Q: The target is from the transcription-repair-coupling factor of Gammaproteobacteria: GPHMASALVMKKGQRLSRDALRTQLDSAGYRHVDQVMEHGEYATRGALLDLFPMGSELPYRLDFFDDEIDSLRVFDVDSQRTLEEVEAINLLP

The starting nanobody is: QVQLVESGGGLVQAGGSLRLSCAASGFTSPIYKMAWYRQAPGKEREWVAAINVEDDETKYADSVKGRFTISRDNAKNTVYLQMNSLKPEDTAVYYCYVLSDIDYWGQGTQVTVSA

In silico complex, binder last:
Amino acid sequence: GPHMASALVMKKGQRLSRDALRTQLDSAGYRHVDQVMEHGEYATRGALLDLFPMGSELPYRLDFFDDEIDSLRVFDVDSQRTLEEVEAINLLP
Amino acid sequence: QVQLVESGGGLVQAGGSLRLSCAASGFTSPIYKMAWYRQAPGKEREWVAAINVEDDETKYADSVKGRFTISRDNAKNTVYLQMNSLKPEDTAVYYCYVLSDIDYWGQGTQVTVSA
Repeated sequence: GPHMASALVMKKGQRLSRDALRTQLDSAGYRHVDQVMEHGEYATRGALLDLFPMGSELPYRLDFFDDEIDSLRVFDVDSQRTLEEVEAINLLP
Repeated sequence: QVQLVESGGGLVQAGGSLRLSCAASGFTSPIYKMAWYRQAPGKEREWVAAINVEDDETKYADSVKGRFTISRDNAKNTVYLQMNSLKPEDTAVYYCYVLSDIDYWGQGTQVTVSA
């Protein structure tokens, strides 16, 4: 199946469009779902992209301005509520 | 319980100005960002301007830089968009956006700029 060639680091202020990220996630075998509940899934809503990275204990909510990541925050899968901000996350191959 | 109430839209001639307001109430979680988006008929909703609540850092879409100014009133949880030198291309429904525990969207206010 598809996989990332190398680790992808995502951080606040990074230039990365939501469409480009979706393309990378699709290539890496992530499933596009309506609501993220488990690892290997991502969802889009409004200006956000929710992502539960494979191998991660936590899911993340990315907020975009145009082609720039404006913030990354943890969210709770059960309530779907945004929690604390983080400075960066890694997507492993 | 959460409410976003937009106001200030209307009809204006090109070169004119409008000031939009969005009053945010009913939040029990922190507000992280307030922003304005717009949508013209037949087009996708697009980002216009944003203000980070923690440090008041502002950002603007290239199409509005130098003409629009976002600001807020800390005491009232109200965000403003001062729109100067308006162009027909600015015609759209303008939406208030607030990021808190989740993302919240207003109902929109129409801005129409006539030639």

Where do they meet?

A: The site spans target strands and loops. Target Phe65 lies among acidic Asp63, Asp66, Glu68 and Asp70, while Gly46, Ala47 and Leu48 offer a nonpolar patch, and arginines 45, 61, 73 and 81 add positive charge. Numbering is sequential along each chain, not an antibody scheme. All structures and effects on binding here are a prediction model's presumably reasonable guesses, not measurements.

Q: What does K33H/K59Y/D101Q do to the nanobody?

A: All three original residues form salt bridges with the target: Lys33 with Asp63 and Asp70, Lys59 with Glu68 and Asp70, and Asp101 with Arg81. Predicted affinity decreases, so the start remains the working design. No reliable pose emerges, though losing those charge pairs is a plausible cause.

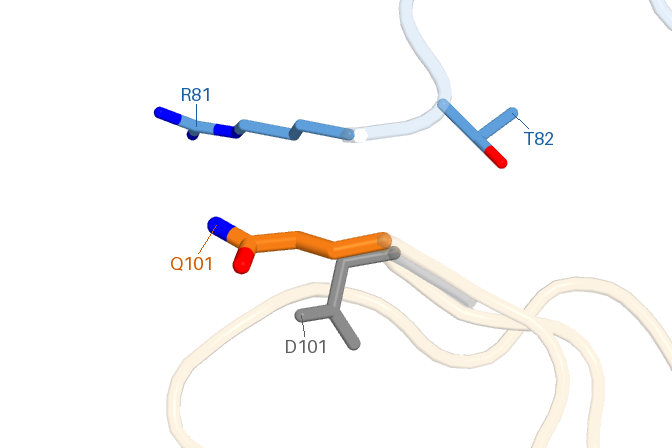
D101Q beside target Arg81 and Thr82, with the old side chain gray, the new orange and target residues blue. These views use one predicted model apiece and draw its polar contacts as dashes; the text follows the consensus of the predictions, so the two can differ.

Q: And N52W/Y97F/I102L?

A: Binder Asn52 has no stable contact, Tyr97 grazes the target around Ala47, and Ile102 grazes it around Arg81. This candidate is expected to be a weaker binder and is dropped. Its placement is uncertain, and those faint contacts don't explain the loss.

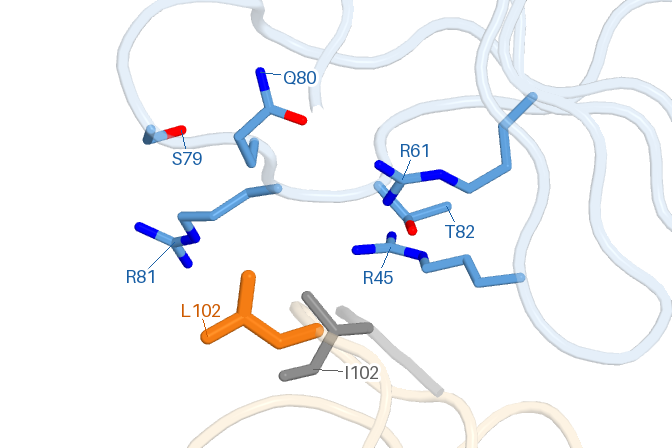
I102L near target Arg45, Arg61 and Arg81.

Q: What about D55R/D103E?

A: Binder Asp55 lacks a steady partner, while Asp103 pairs with target Arg45 and rests against Leu48. The modelled interaction gets stronger, making this the working design. Arg55 forms a salt bridge with target Asp70, despite nearby Lys12, and Glu103 hydrogen-bonds to the target backbone at Gly46 and Ala47. Either edit could be responsible.

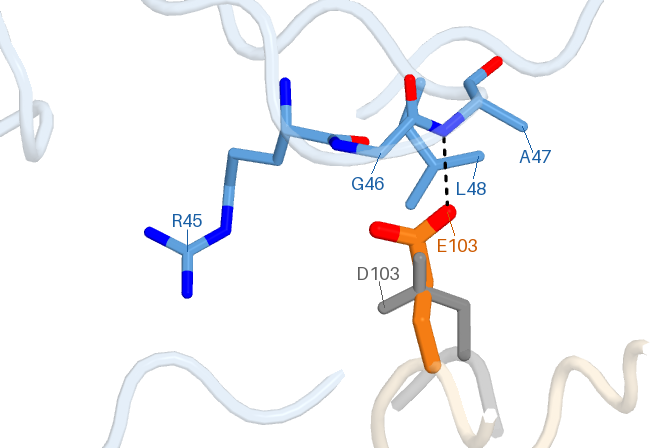
D103E beside target Arg45, Gly46, Ala47 and Leu48.

Q: How does D101G/I102K/E103D fare?

A: Binder Asp101 holds target Arg81 and Thr82, Ile102 brushes target Gln80 and Arg81, and Glu103 makes those backbone bonds. The combination is predicted to be deleterious and is set aside. There is no dependable pose, but removing an acid and adding a lysine near Arg81 may be electrostatically unfavorable.

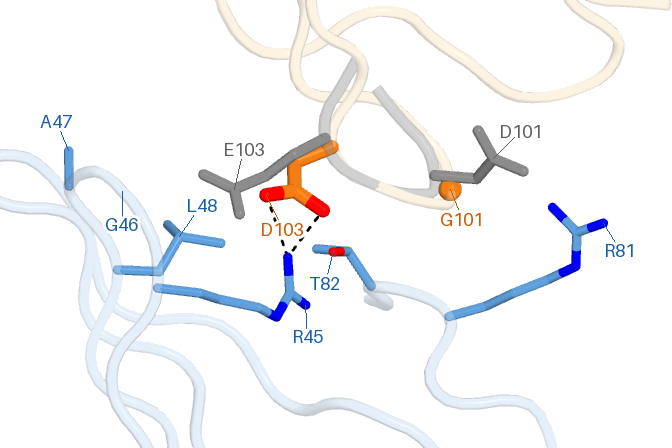
D101G and E103D with target Arg45, Leu48, Arg81 and Thr82.

Q: What happens with D56G/K59R/L99F?

A: Binder Asp56 has no lasting contact, Lys59 meets target Phe65, Glu68 and Asp70, and Leu99 touches target Leu48. Predicted affinity increases greatly, and all three edits are kept. Phe99 spreads across target Leu48, Arg61 and Asp63, while Arg59 lies against target Phe65 and Asp66 and retains the Glu68 bridge. Gly56 stays unengaged, but binder Asn52 and Glu57 now also meet Phe65. Broader packing probably helps, though no single edit can be credited.

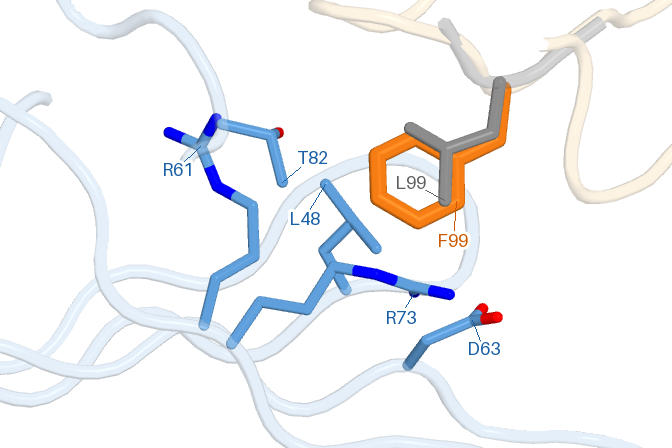
L99F among target Leu48, Arg61 and Asp63.

Q: And R55D/R59K?

A: Binder Arg55 pairs with target Asp70, and Arg59 has the contacts just described. The modelled interaction gets weaker, so both arginines stay. Asp55 finds no partner, and Lys59 keeps target Phe65 and Glu68 but misses Asp66. The lost bridge, the reduced packing or both may matter.

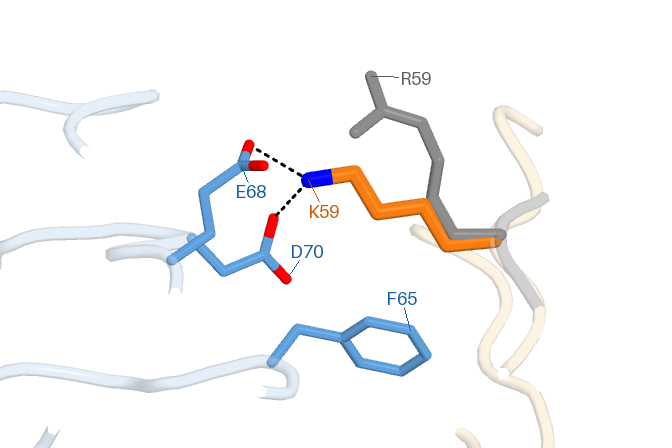
R59K near target Phe65, Glu68 and Asp70, with the old binder overlaid on the new pose.

Q: What comes of K33R/E103D?

A: Binder Lys33 bonds to target Asp63 and the Phe64 backbone. Glu103 touches target Gly46 and Leu48 and bonds to the Ala47 backbone. The pair is predicted to destabilize the complex and is not kept. Arg33 adds a bridge to target Asp70, and Asp103 one to target Arg45, so extra salt bridges alone don't guarantee a gain.

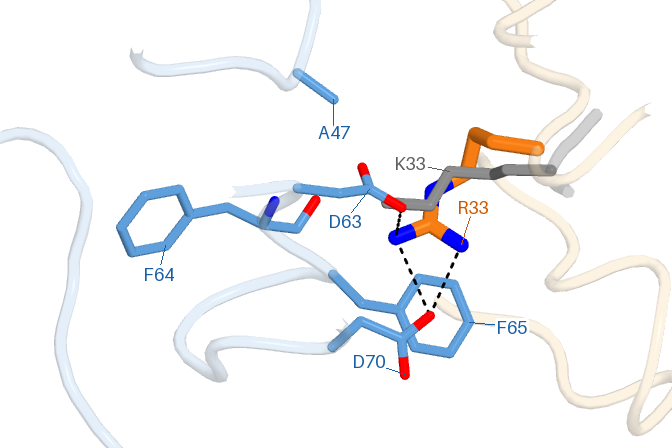
K33R with target Asp63, Phe64, Phe65 and Asp70.

Q: What about E103D alone?

A: With Glu103 again starting against target Gly46, Ala47 and Leu48, shortening it decreases predicted affinity, and the edit is dropped. Asp103 pairs with target Arg45 but loses Gly46 and Ala47. Reaching this patch may count for more than that charge pair.

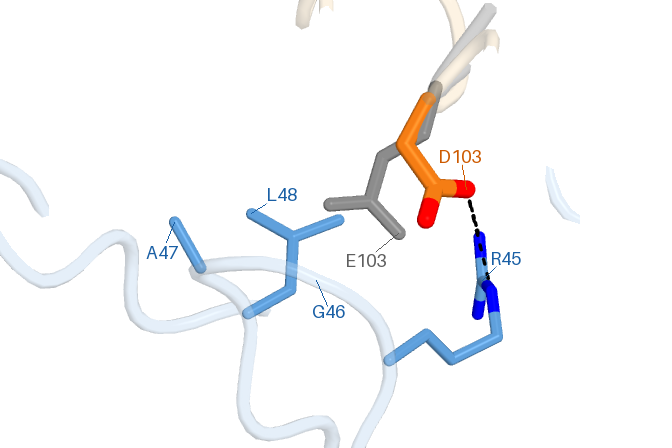
E103D beside target Arg45 through Leu48.

Q: How about T58R/F99D?

A: Binder Thr58 skims target Phe65, and Phe99 covers target Leu48, Arg61 and Asp63. A much weaker binder is expected, so neither edit stays. Arg58 has no stable contact. Asp99 pairs with target Arg73 but sits near Asp63, suggesting that repulsion compounds the loss of the ring.

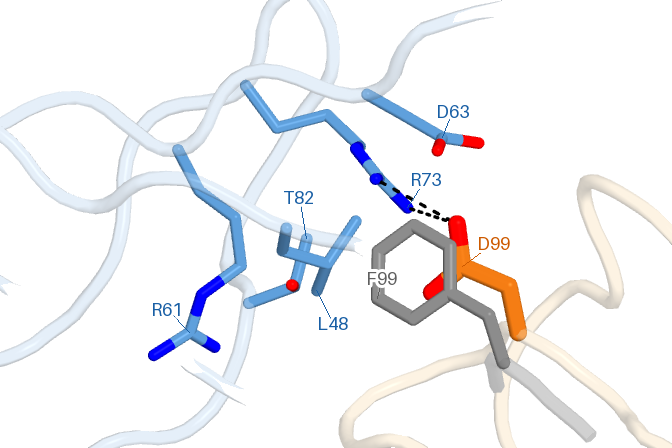
F99D among target Leu48, Arg61, Asp63 and Arg73.

Q: What does E57F do?

A: Binder Glu57 rests on target Phe65. Replacing it is predicted to be deleterious, and glutamate remains. The new ring hardly meets Phe65, and binder Arg59 loses target Asp66. This position may be poorly oriented for aromatic stacking.

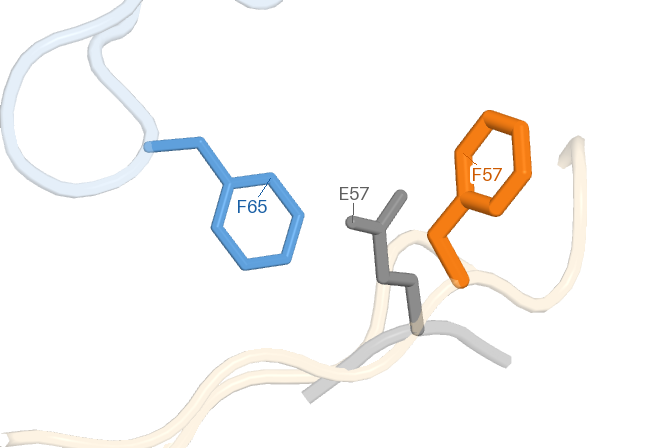
E57F beside target Phe65.

Q: And Y32F?

A: Binder Tyr32 lies against target Arg73. The edit is predicted to be neutral and is not adopted. Phe32 makes the same contact, so the hydroxyl seems dispensable.

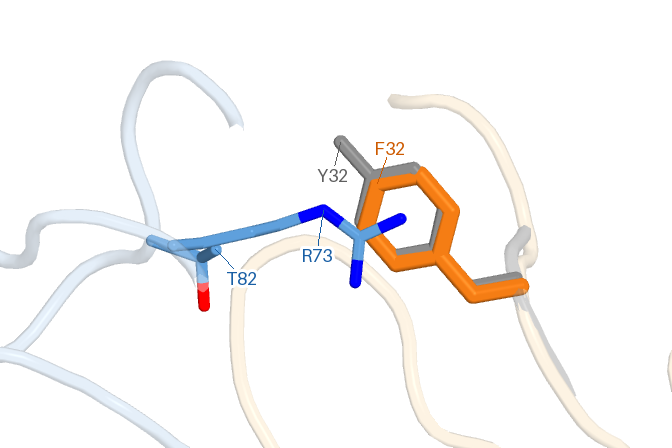
Y32F with target Arg73 and Thr82.

Q: What is the effect of D101N?

A: Binder Asp101 forms a salt bridge with target Arg81 and hydrogen-bonds through its backbone to Thr82. Predicted affinity decreases, so aspartate stays. Asn101 preserves the Thr82 bonds but loses the bridge. Since the side chains are similar in size, charge is the likely difference.

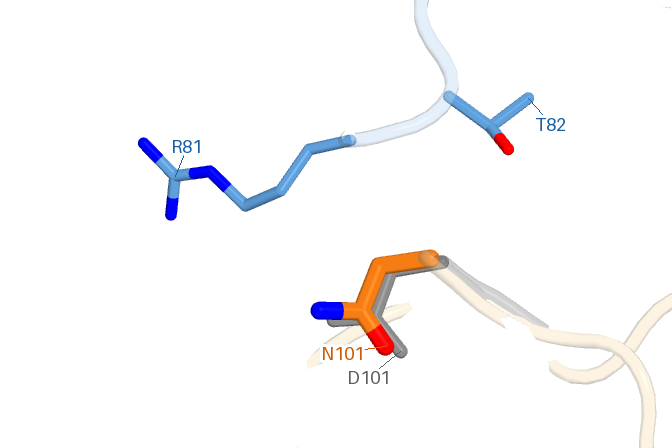
D101N beside target Arg81 and Thr82.

Q: What about E103L?

A: Binder Glu103 contacts target Gly46, Leu48 and the Ala47 backbone. Leucine is predicted to stabilize the complex and enters the working design. It sits against target Arg45 and Leu48, while binder Tyr37 and Tyr97 gain target Gly46, and Lys33 regains target Asp70. With leucine ahead of glutamate and glutamate ahead of aspartate, this spot appears to reward nonpolar surface over negative charge.

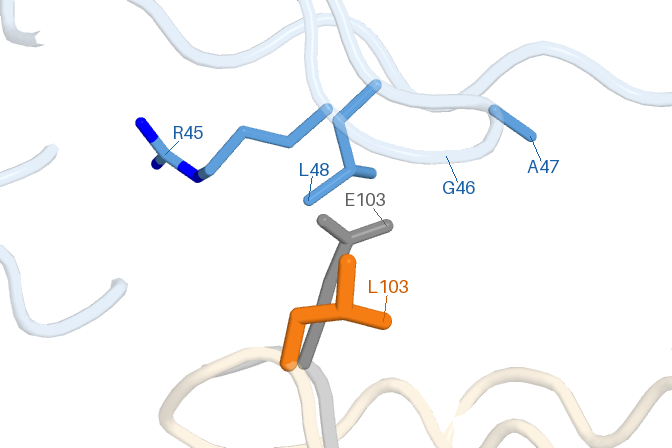
E103L with target Arg45, Gly46, Ala47 and Leu48.

Q: How does Y97F fare?

A: Binder Tyr97 touches target Gly46 and hydrogen-bonds to the Ala47 backbone. The modelled interaction gets far weaker, so tyrosine stays. The candidate has no trustworthy pose, but only the hydroxyl is removed, suggesting that its hydrogen bond is an anchor.

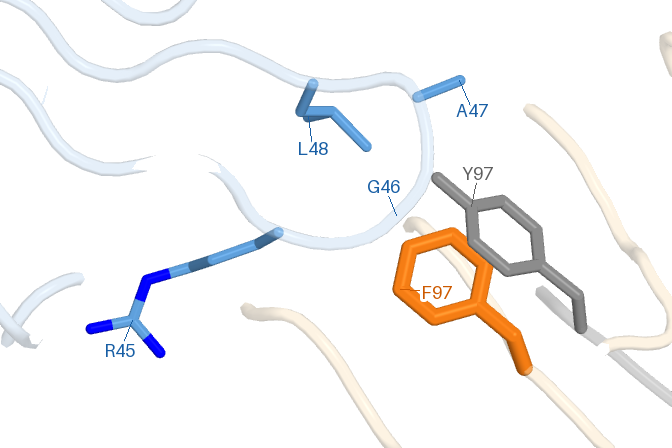
Y97F near target Gly46 and Ala47.

Q: And Y32W/N52G?

A: Binder Tyr32 meets target Arg73, while Asn52 now touches target Phe65 and hydrogen-bonds to Asp70. Predicted affinity decreases sharply, and the pair is rejected. The binder cannot be placed reliably, leaving both tryptophan's bulk and the lost asparagine contacts as possible causes.

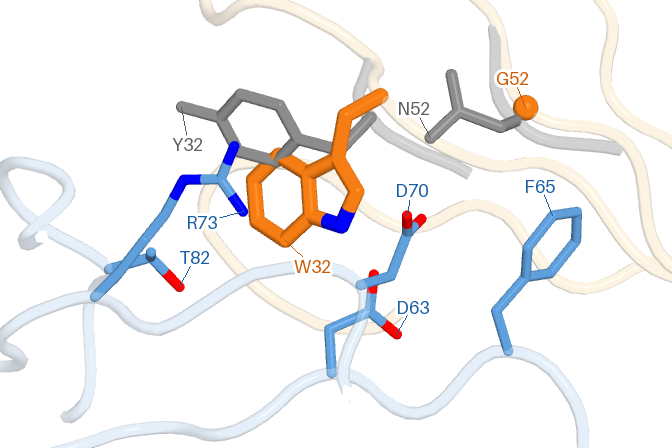
Y32W and N52G overlaid on the earlier design's pose, near target Phe65, Asp70 and Arg73.

Q: What happens with N52F/D101N/I102F?

A: Binder Asn52 engages target Phe65 and Asp70, while Asp101 and Ile102 both contact target Arg81. The set is predicted to be strongly deleterious and is discarded. No clear pose results. D101N is already unfavorable alone, and the new rings may add crowding.

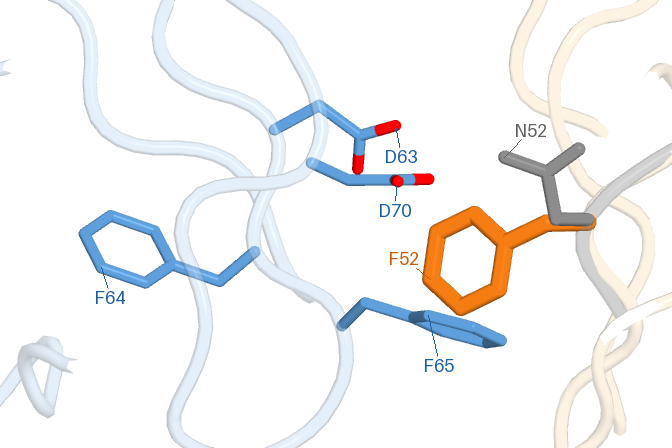
N52F overlaid on the earlier design's pose, near target Asp63, Phe65 and Asp70.

Q: And R59K/F99L/D101G?

A: Binder Arg59 contacts target Phe65, Asp66 and Glu68, Phe99 covers target Leu48, Arg61 and Asp63, and Asp101 holds target Arg81 and Thr82. This candidate is expected to be a far weaker binder, leaving the working design unchanged. Its pose is unresolved, but it plausibly sacrifices both packing and a salt bridge.

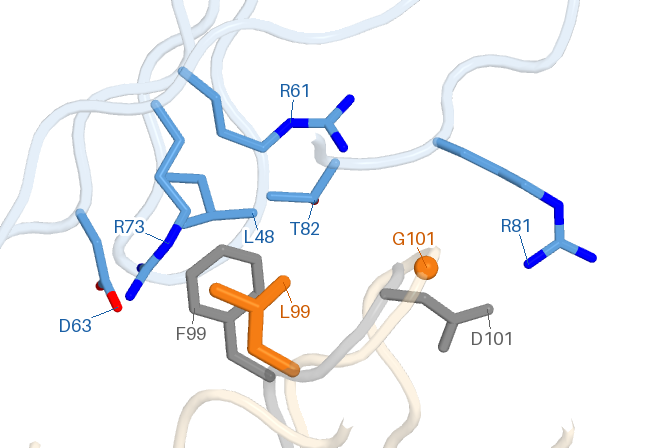
D101G and F99L with target Leu48, Arg61, Asp63, Arg81 and Thr82.

Q: Which design is best overall?

A: The one carrying D55R/D56G/K59R/L99F/D103L, with a confidently modelled interface and predicted affinity far above the start: QVQLVESGGGLVQAGGSLRLSCAASGFTSPIYKMAWYRQAPGKEREWVAAINVERGETRYADSVKGRFTISRDNAKNTVYLQMNSLKPEDTAVYYCYVFSDILYWGQGTQVTVSA

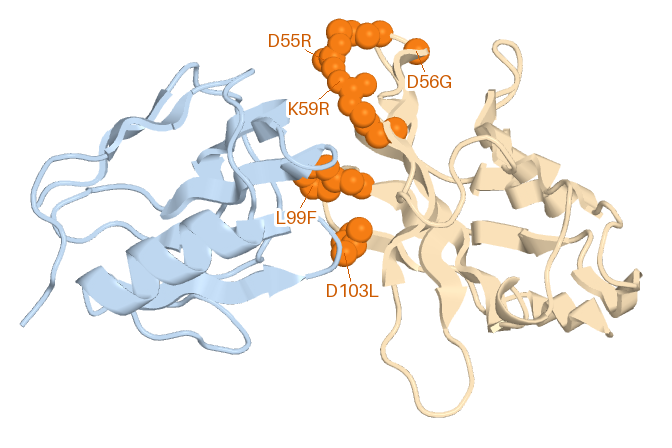
The whole complex, with the target pale blue, the binder pale orange and side chains that differ from the start as orange spheres.

Q: What does this target want from a binder?

A: The predictions favor complementary charges around close packing. Binder Lys33, Arg55 and Arg59 answer the target's Asp63, Asp70 and Glu68, while binder Asn52 and Glu57 help surround target Phe65. Phenylalanine at 99 appears to suit the target's Leu48, Arg61 and Asp63 surface, though it is never changed alone.

Single edits give the clearest predicted preferences: tyrosine at 97 for the target's Ala47 backbone, an acid at 101 for its Arg81, and leucine at 103 for its Arg45 and Leu48. Position 32 accepts tyrosine or phenylalanine. The predictions argue against aspartate at 103 and probably 99, phenylalanine at 57, and removing the Tyr97 hydroxyl or Asp101 charge. Large rings at 52 also look unfavorable, but appear only alongside other edits.